The starting design is a 74-residue minibinder of two helices joined by a loop, and its target is a plasmid mobilization protein from Coprobacillaceae, or possibly one domain of it.

Target: MRKRDNKVSFRLSDEEFELLKSKADKASMNVQNFLLYLVLNKEVKELPNIDYYHLINQFNELSSHIKNLISLSFEYQQIDKEQLENILENLSSNMKELDEIVKGV

Starting design: LLERLLNKFKRLLKTAERDANRLDELLAKMKADPGDTEAQKQFLETAIHAAKTIKQMVATGRESAEEIIRLRAQ

Computed backbone of the complex, before any changes:
């Protein structure tokens, strides 16, 4: 296998291309080496690498326990079925919003 | 700022995990003793706490996303 055997292609506007050339020129690098330098030496700021499956699993467990008690609520004096249903709806709505935030970054 | 938000998110996830385990324990206690009203109250309190924890994760996630967008614009 060649040392650099992978190719990436992308398109730039004229303004973006001139900026790239200008920055590479100022660094005394050709464009390829400049881009590689940035990749190797710069961090892209991103959301944490959270274990999304762990997050989903905890939501599912929370939801499952609440649903189980809703189905048994008539057996327990201190349990208000409507209150549990409201909590579950709140959990579900917020988890959907969190999912959109995580995937949209 | 972003590192602090990342650490907060991780702590909130661990809290959600503890809440899930606690609900499981309380449900088992309630099934074994339906008259245990203290376990019933603790279940509700824990469920409310878990809902708040997820809501805090949304707020933290939104703040993190905004900070990332701001940093990428530099």

The binder lies along a largely hydrophobic, helical surface. Its first helix runs past target L55, L62, H65 and L69, and its loop sits by target Y76. Its second helix returns along target L84, I87, L91 and L98, with a salt bridge from binder R62 to target E97. All structures and changes in binding described here are computed, not measured.

## Variant 1: positions 44 and 71

The binder bearing L to K at position 44 and L to F at position 71 is predicted to perform like the starting design, though in a different pose. Position 44 exchanges the hydrophobic target residues I79 and L84 for Y76, and position 71 moves from target K45 to E46, L47 and P48. Neither replacement is kept.

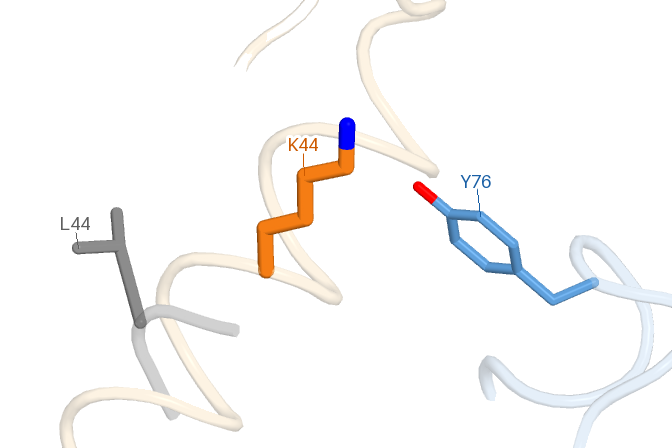
L to K at position 44 near target Y76, with the old binder overlaid on the new pose, the old side chain gray, the new orange and target residues blue. Each close-up shows one of several predicted models, with close polar atoms joined by dashes; some don't hold up in repeat predictions, and the text doesn't count them.

## Variant 2: position 64

S to I at position 64 probably impairs binding severely. The serine, in the second helix, only grazes target L47, and with isoleucine no reliable pose emerges. A branched side chain may be hard to accommodate in this arrangement. The starting design remains the working design.

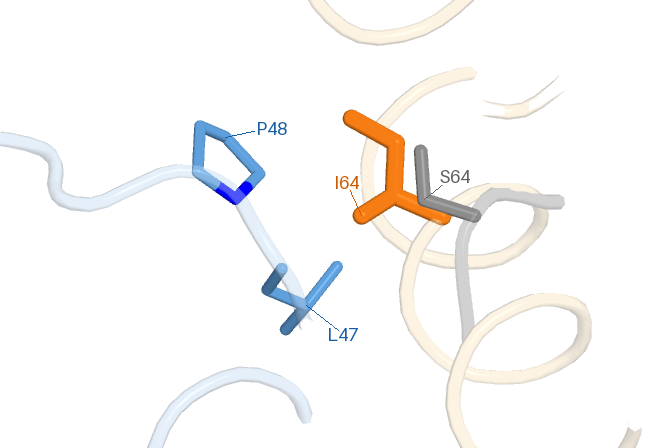
S to I at position 64, overlaid on the earlier pose near target L47 and P48.

## Variant 3: positions 6 and 41

Given L to R at position 6 and K to I at position 41, the binder is predicted to bind much less readily. Position 6 loses target P48 and finds no steady partner, while position 41 still meets target Q78. Binder F9 also trades target L98 for D51 and L55. The charge at position 6 may unsettle the first helix, but the effects cannot be separated, and both replacements are dropped.

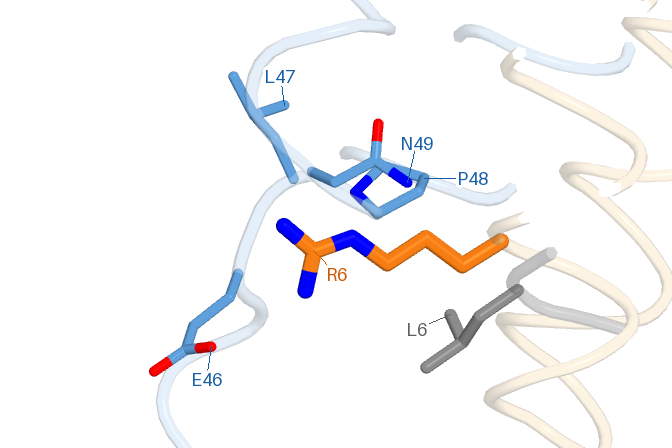
L to R at position 6, with target E46, L47, P48 and N49.

## Variant 4: position 57

Under M to D at position 57, predicted affinity goes down sharply. The methionine reaches from the second helix to target L55 and L98, whereas the aspartate variant cannot be placed with confidence. Burying a carboxylate between leucines is probably too costly, and methionine stays.

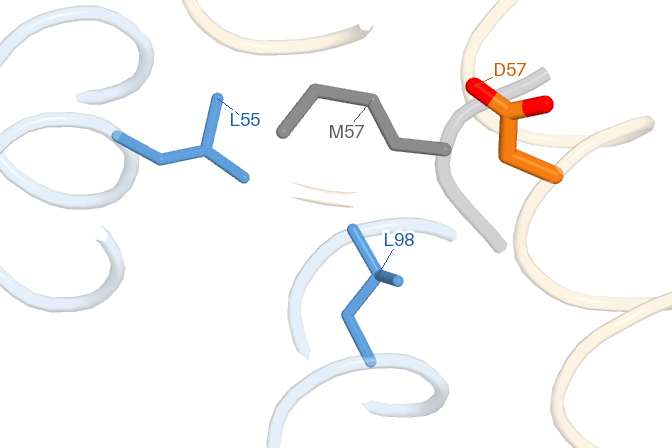
M to D at position 57, with target L55 and L98.

## Variant 5: positions 23 and 58

With L to Y at position 23 and V to A at position 58, modelled affinity falls steeply. Binder L23 rests against target H65, and binder V58 against target N94, E97 and L98. The variant has no dependable pose. Added bulk at one site or lost hydrophobic surface at the other could be responsible, and neither change is retained.

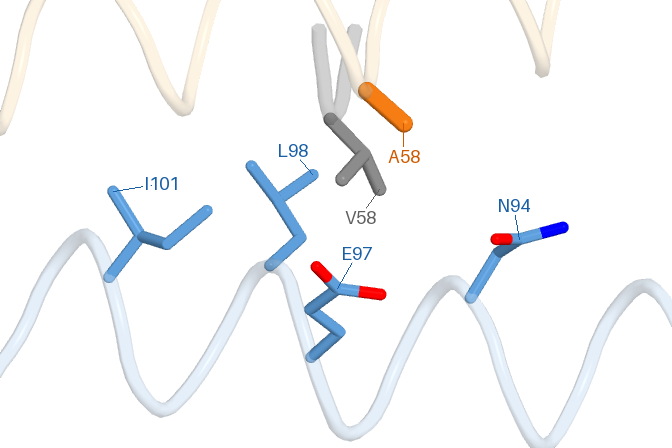
V to A at position 58, overlaid on the earlier pose near target N94, E97, L98 and I101.

## Variant 6: position 23

The binder bearing L to Q at position 23 is predicted to underperform the working design by a wide margin. A polar amide replaces the leucine beside target H65, and no convincing pose remains. Leucine may support both that contact and the fit between the binder's own helices, and it is retained.

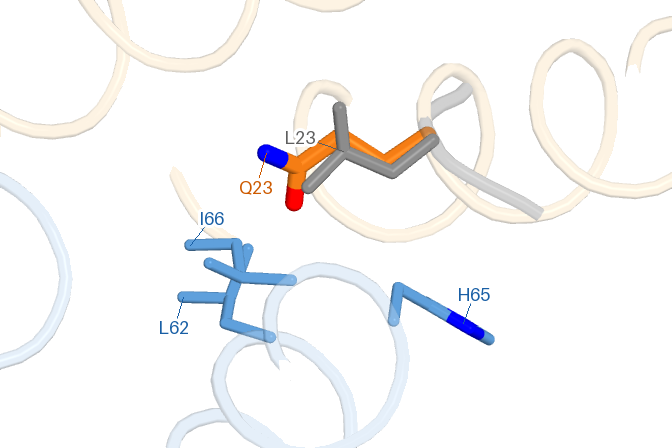
L to Q at position 23, overlaid on the earlier pose near target L62, H65 and I66.

## Variant 7: positions 47 and 65

A to E at position 47, together with A to F at position 65, probably weakens binding greatly. Binder A47 nestles against target I66 and I87, while binder A65 lightly brushes target L47, I101 and V105. The variant's placement is uncertain. Either a charge among isoleucines or a large ring in a small space could explain the loss, and both alanines stay.

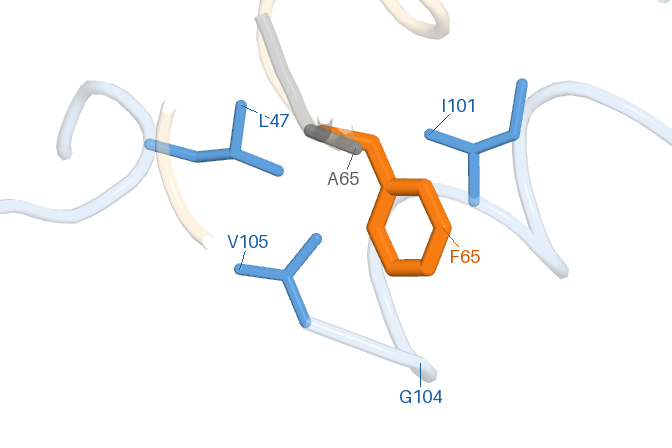
A to F at position 65, overlaid on the earlier pose near target L47, I101, G104 and V105.

## Variant 8: positions 57 and 61

Given M to I at position 57 and G to A at position 61, the binder is predicted to bind more readily. I57 keeps target L55 but gives up L98, which A61 now lightly touches. Binder I54 gains target L62 and binder S64 gains target P48, while binder L44 moves to target Q83. Isoleucine keeps the site nonpolar and alanine favors a helix more than glycine does, so either may contribute. This variant becomes the working design.

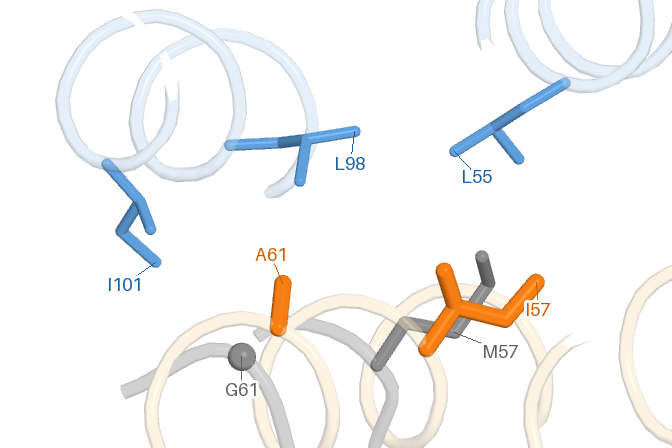
M to I at position 57 and G to A at position 61, with target L55, L98 and I101.

## Variant 9: position 51

Under A to G at position 51, computed affinity goes down. The alanine methyl sits against target L91, which glycine hardly reaches. Nearby, binder I48 loses target I87 and binder K55 loses target N94. Glycine probably leaves a gap and loosens the second helix, so it is not adopted.

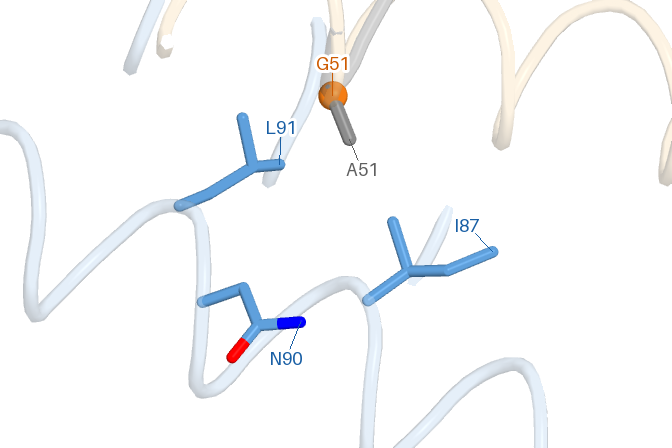
A to G at position 51, with target I87, N90 and L91.

## Variant 10: position 68

With I to L at position 68, predicted affinity stays about where it was. Near the end of the second helix, both isomers meet target K45, E46, L47 and V105, suggesting that exact branching matters little here. The working design is unchanged.

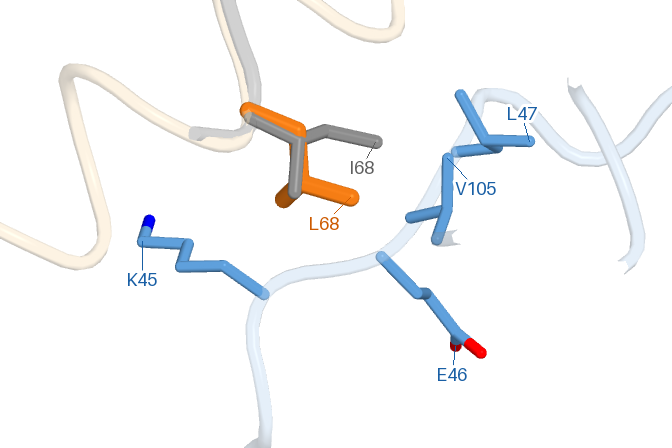
I to L at position 68, with target K45, E46, L47 and V105.

## Variant 11: position 16

The binder bearing A to P at position 16 is expected to perform like the working design. Alanine skims target Q58 and L62, while proline sits more firmly against target L55 and Q58. Proline usually strains a helix, and binder I54 loses target L62, so gains and costs may cancel. Alanine stays.

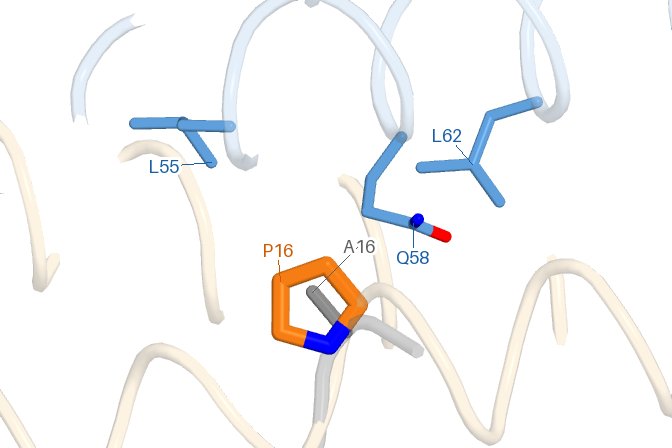
A to P at position 16, with target L55, Q58 and L62.

## Variant 12: position 2

L to Y at position 2 probably makes little difference to binding. Leucine has only glancing contact with target E46 and P48. Tyrosine lies against target L47 and P48 and hydrogen-bonds to the backbone of N49. Contacts at a helix tip, which often frays, may be worth little, and the replacement is not kept.

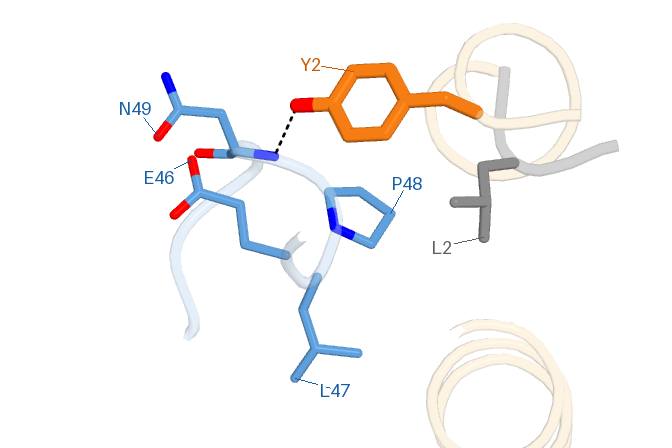
L to Y at position 2, with target E46, L47, P48 and N49.

## Variant 13: position 24

Given D to E at position 24, the binder is predicted to bind more readily. Aspartate simply rests against target H65, whereas the longer glutamate hydrogen-bonds to it and also reaches target L69. The pose shifts: binder L6 gains target Y52 and L55, and binder F9 trades target I50 for L55. The extra methylene probably brings the carboxylate within bonding reach, though the new seating may also contribute. This variant becomes the working design.

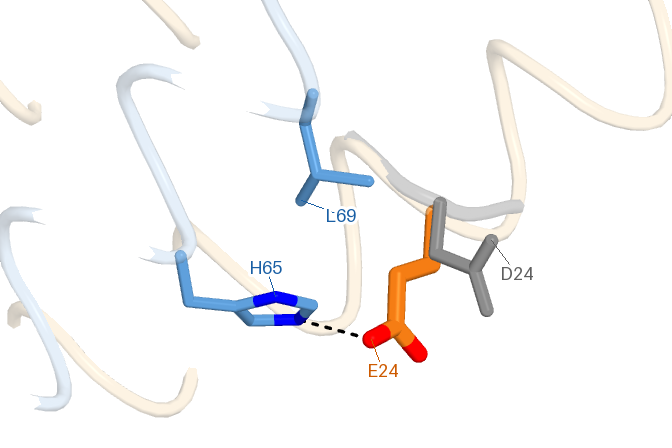
D to E at position 24 with target H65 and L69, the old binder overlaid on the new pose.

## Variant 14: position 64

Under S to I at position 64, this time in the current working design, predicted affinity holds steady. Serine and isoleucine both lie against target Y52. The same replacement is very costly in variant 2, where the site is beside target L47, so tolerance seems to depend on the pose and the surrounding sequence. Serine is retained.

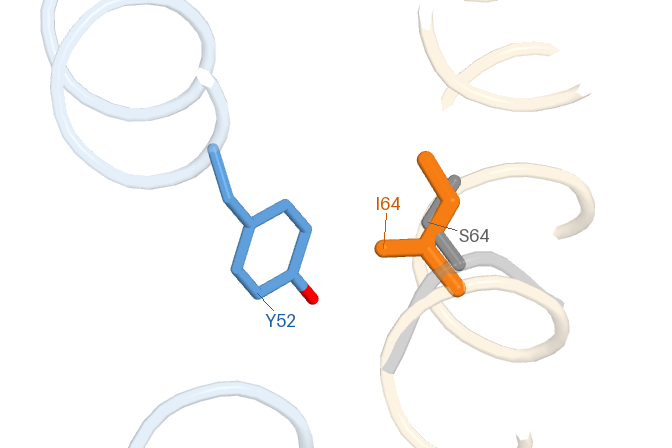
S to I at position 64, with target Y52.

## Variant 15: positions 10 and 43

With K to V at position 10 and F to H at position 43, modelled affinity falls, and the binder sits differently. The short valine loses the lysine's contact with target L55. Histidine leaves the phenylalanine's site among target I70, S73 and L84 for H65, N68 and L69, hydrogen-bonding to H65. That bond may not repay the lost hydrophobic contacts, although neither replacement is isolated. Both are discarded.

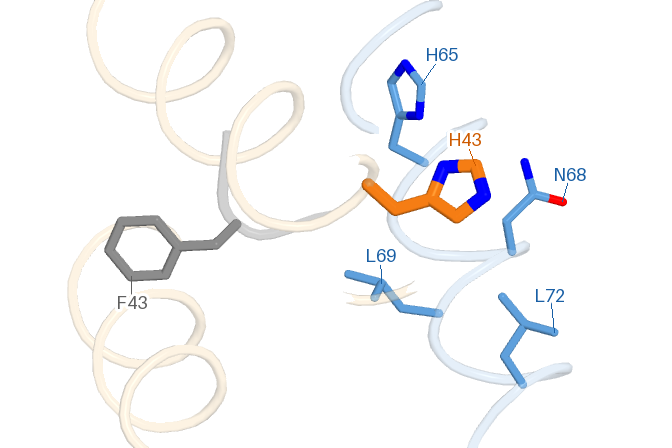
F to H at position 43 with target H65, N68, L69 and L72, the old binder overlaid on the new pose.

## Variant 16: positions 9 and 23

The binder bearing F to Y at position 9 and L to Y at position 23 is predicted to fall far short of the working design. In a shifted pose, position 9 abandons target Y52, L55 and I56 for D51. Position 23, formerly in light contact with target I66 and L69, meets L62 and H65 and hydrogen-bonds to the backbone of Q58. Binder E24 comes near the like charge of target E61. The polar rings may displace the first helix, and neither is kept.

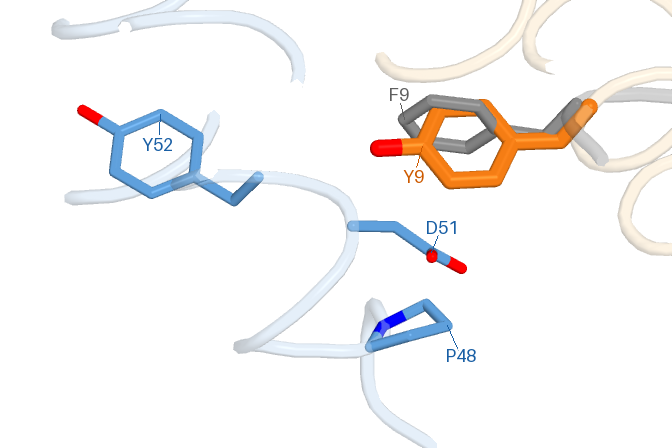
F to Y at position 9 with target P48, D51 and Y52, the old binder overlaid on the new pose.

## Variant 17: positions 24 and 44

E to I at position 24, combined with L to H at position 44, probably impairs binding badly. Isoleucine cannot make the glutamate's hydrogen bond to target H65, and histidine is more polar than the leucine lying against target D80, Q83 and L84. With no trustworthy pose, the loss cannot be assigned to either, and both are dropped.

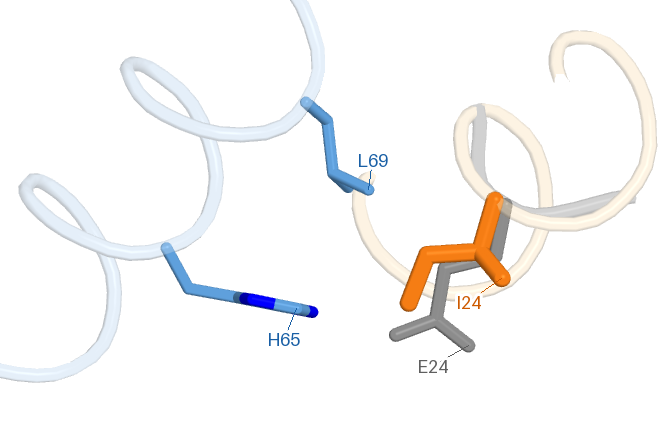
E to I at position 24, overlaid on the earlier pose near target H65 and L69.

## Variant 18: position 10

Given K to Y at position 10, the binder is predicted to bind less readily. Both side chains touch target L55, and binder I68 gains target P48, so the contacts do not explain the decline. Lysine stays.

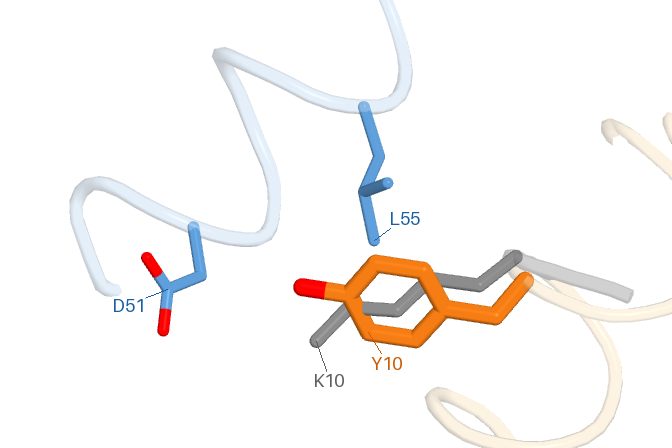
K to Y at position 10, with target D51 and L55.

## The final design

The best design overall is variant 13, which carries M to I at position 57, G to A at position 61 and D to E at position 24. It is predicted to bind far better than the starting design, with a confidently modelled interface.

Final design: LLERLLNKFKRLLKTAERDANRLEELLAKMKADPGDTEAQKQFLETAIHAAKTIKQIVATARESAEEIIRLRAQ

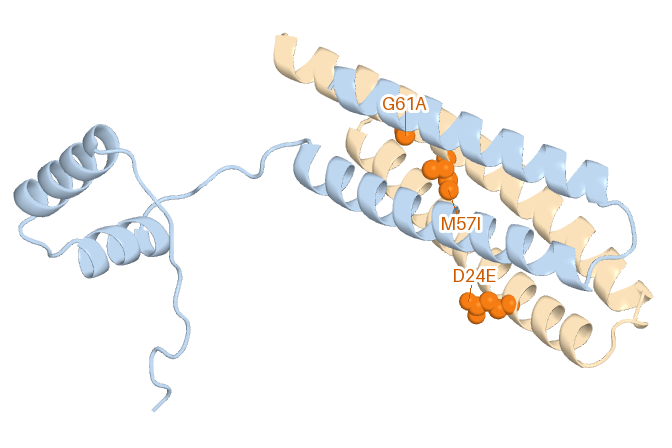
The final complex, with the target pale blue, the binder pale orange and side chains that differ from the start as orange spheres.

The predictions favor a largely hydrophobic face spanning both helices. On the first, binder L6, F9 and L13 cover the patch formed by target Y52, L55, I56 and F59. On the second, binder F43 and L44 meet target L84, and binder I54 and I57 meet target F59. Small nonpolar side chains appear suited to binder positions 47, 51 and 61. Leucine is favored at position 23 despite its slight target contact, and lysine at position 10.

The favored polar contact is the hydrogen bond from binder E24 to target H65. The salt bridge from binder R62 to target E97 and the hydrogen bonds from binder Q40 to the loop at target Q77 and Q78 appear in both the starting and final designs, but are not tested.

The predictions argue against aspartate at binder position 57, glycine at 51, glutamine at 23 and tyrosine at 10. Paired replacements also suggest caution with charged or polar side chains at positions 6, 9, 43 and 47. Extra contacts alone, as at the binder's N-terminal tip, need not bring a predicted gain.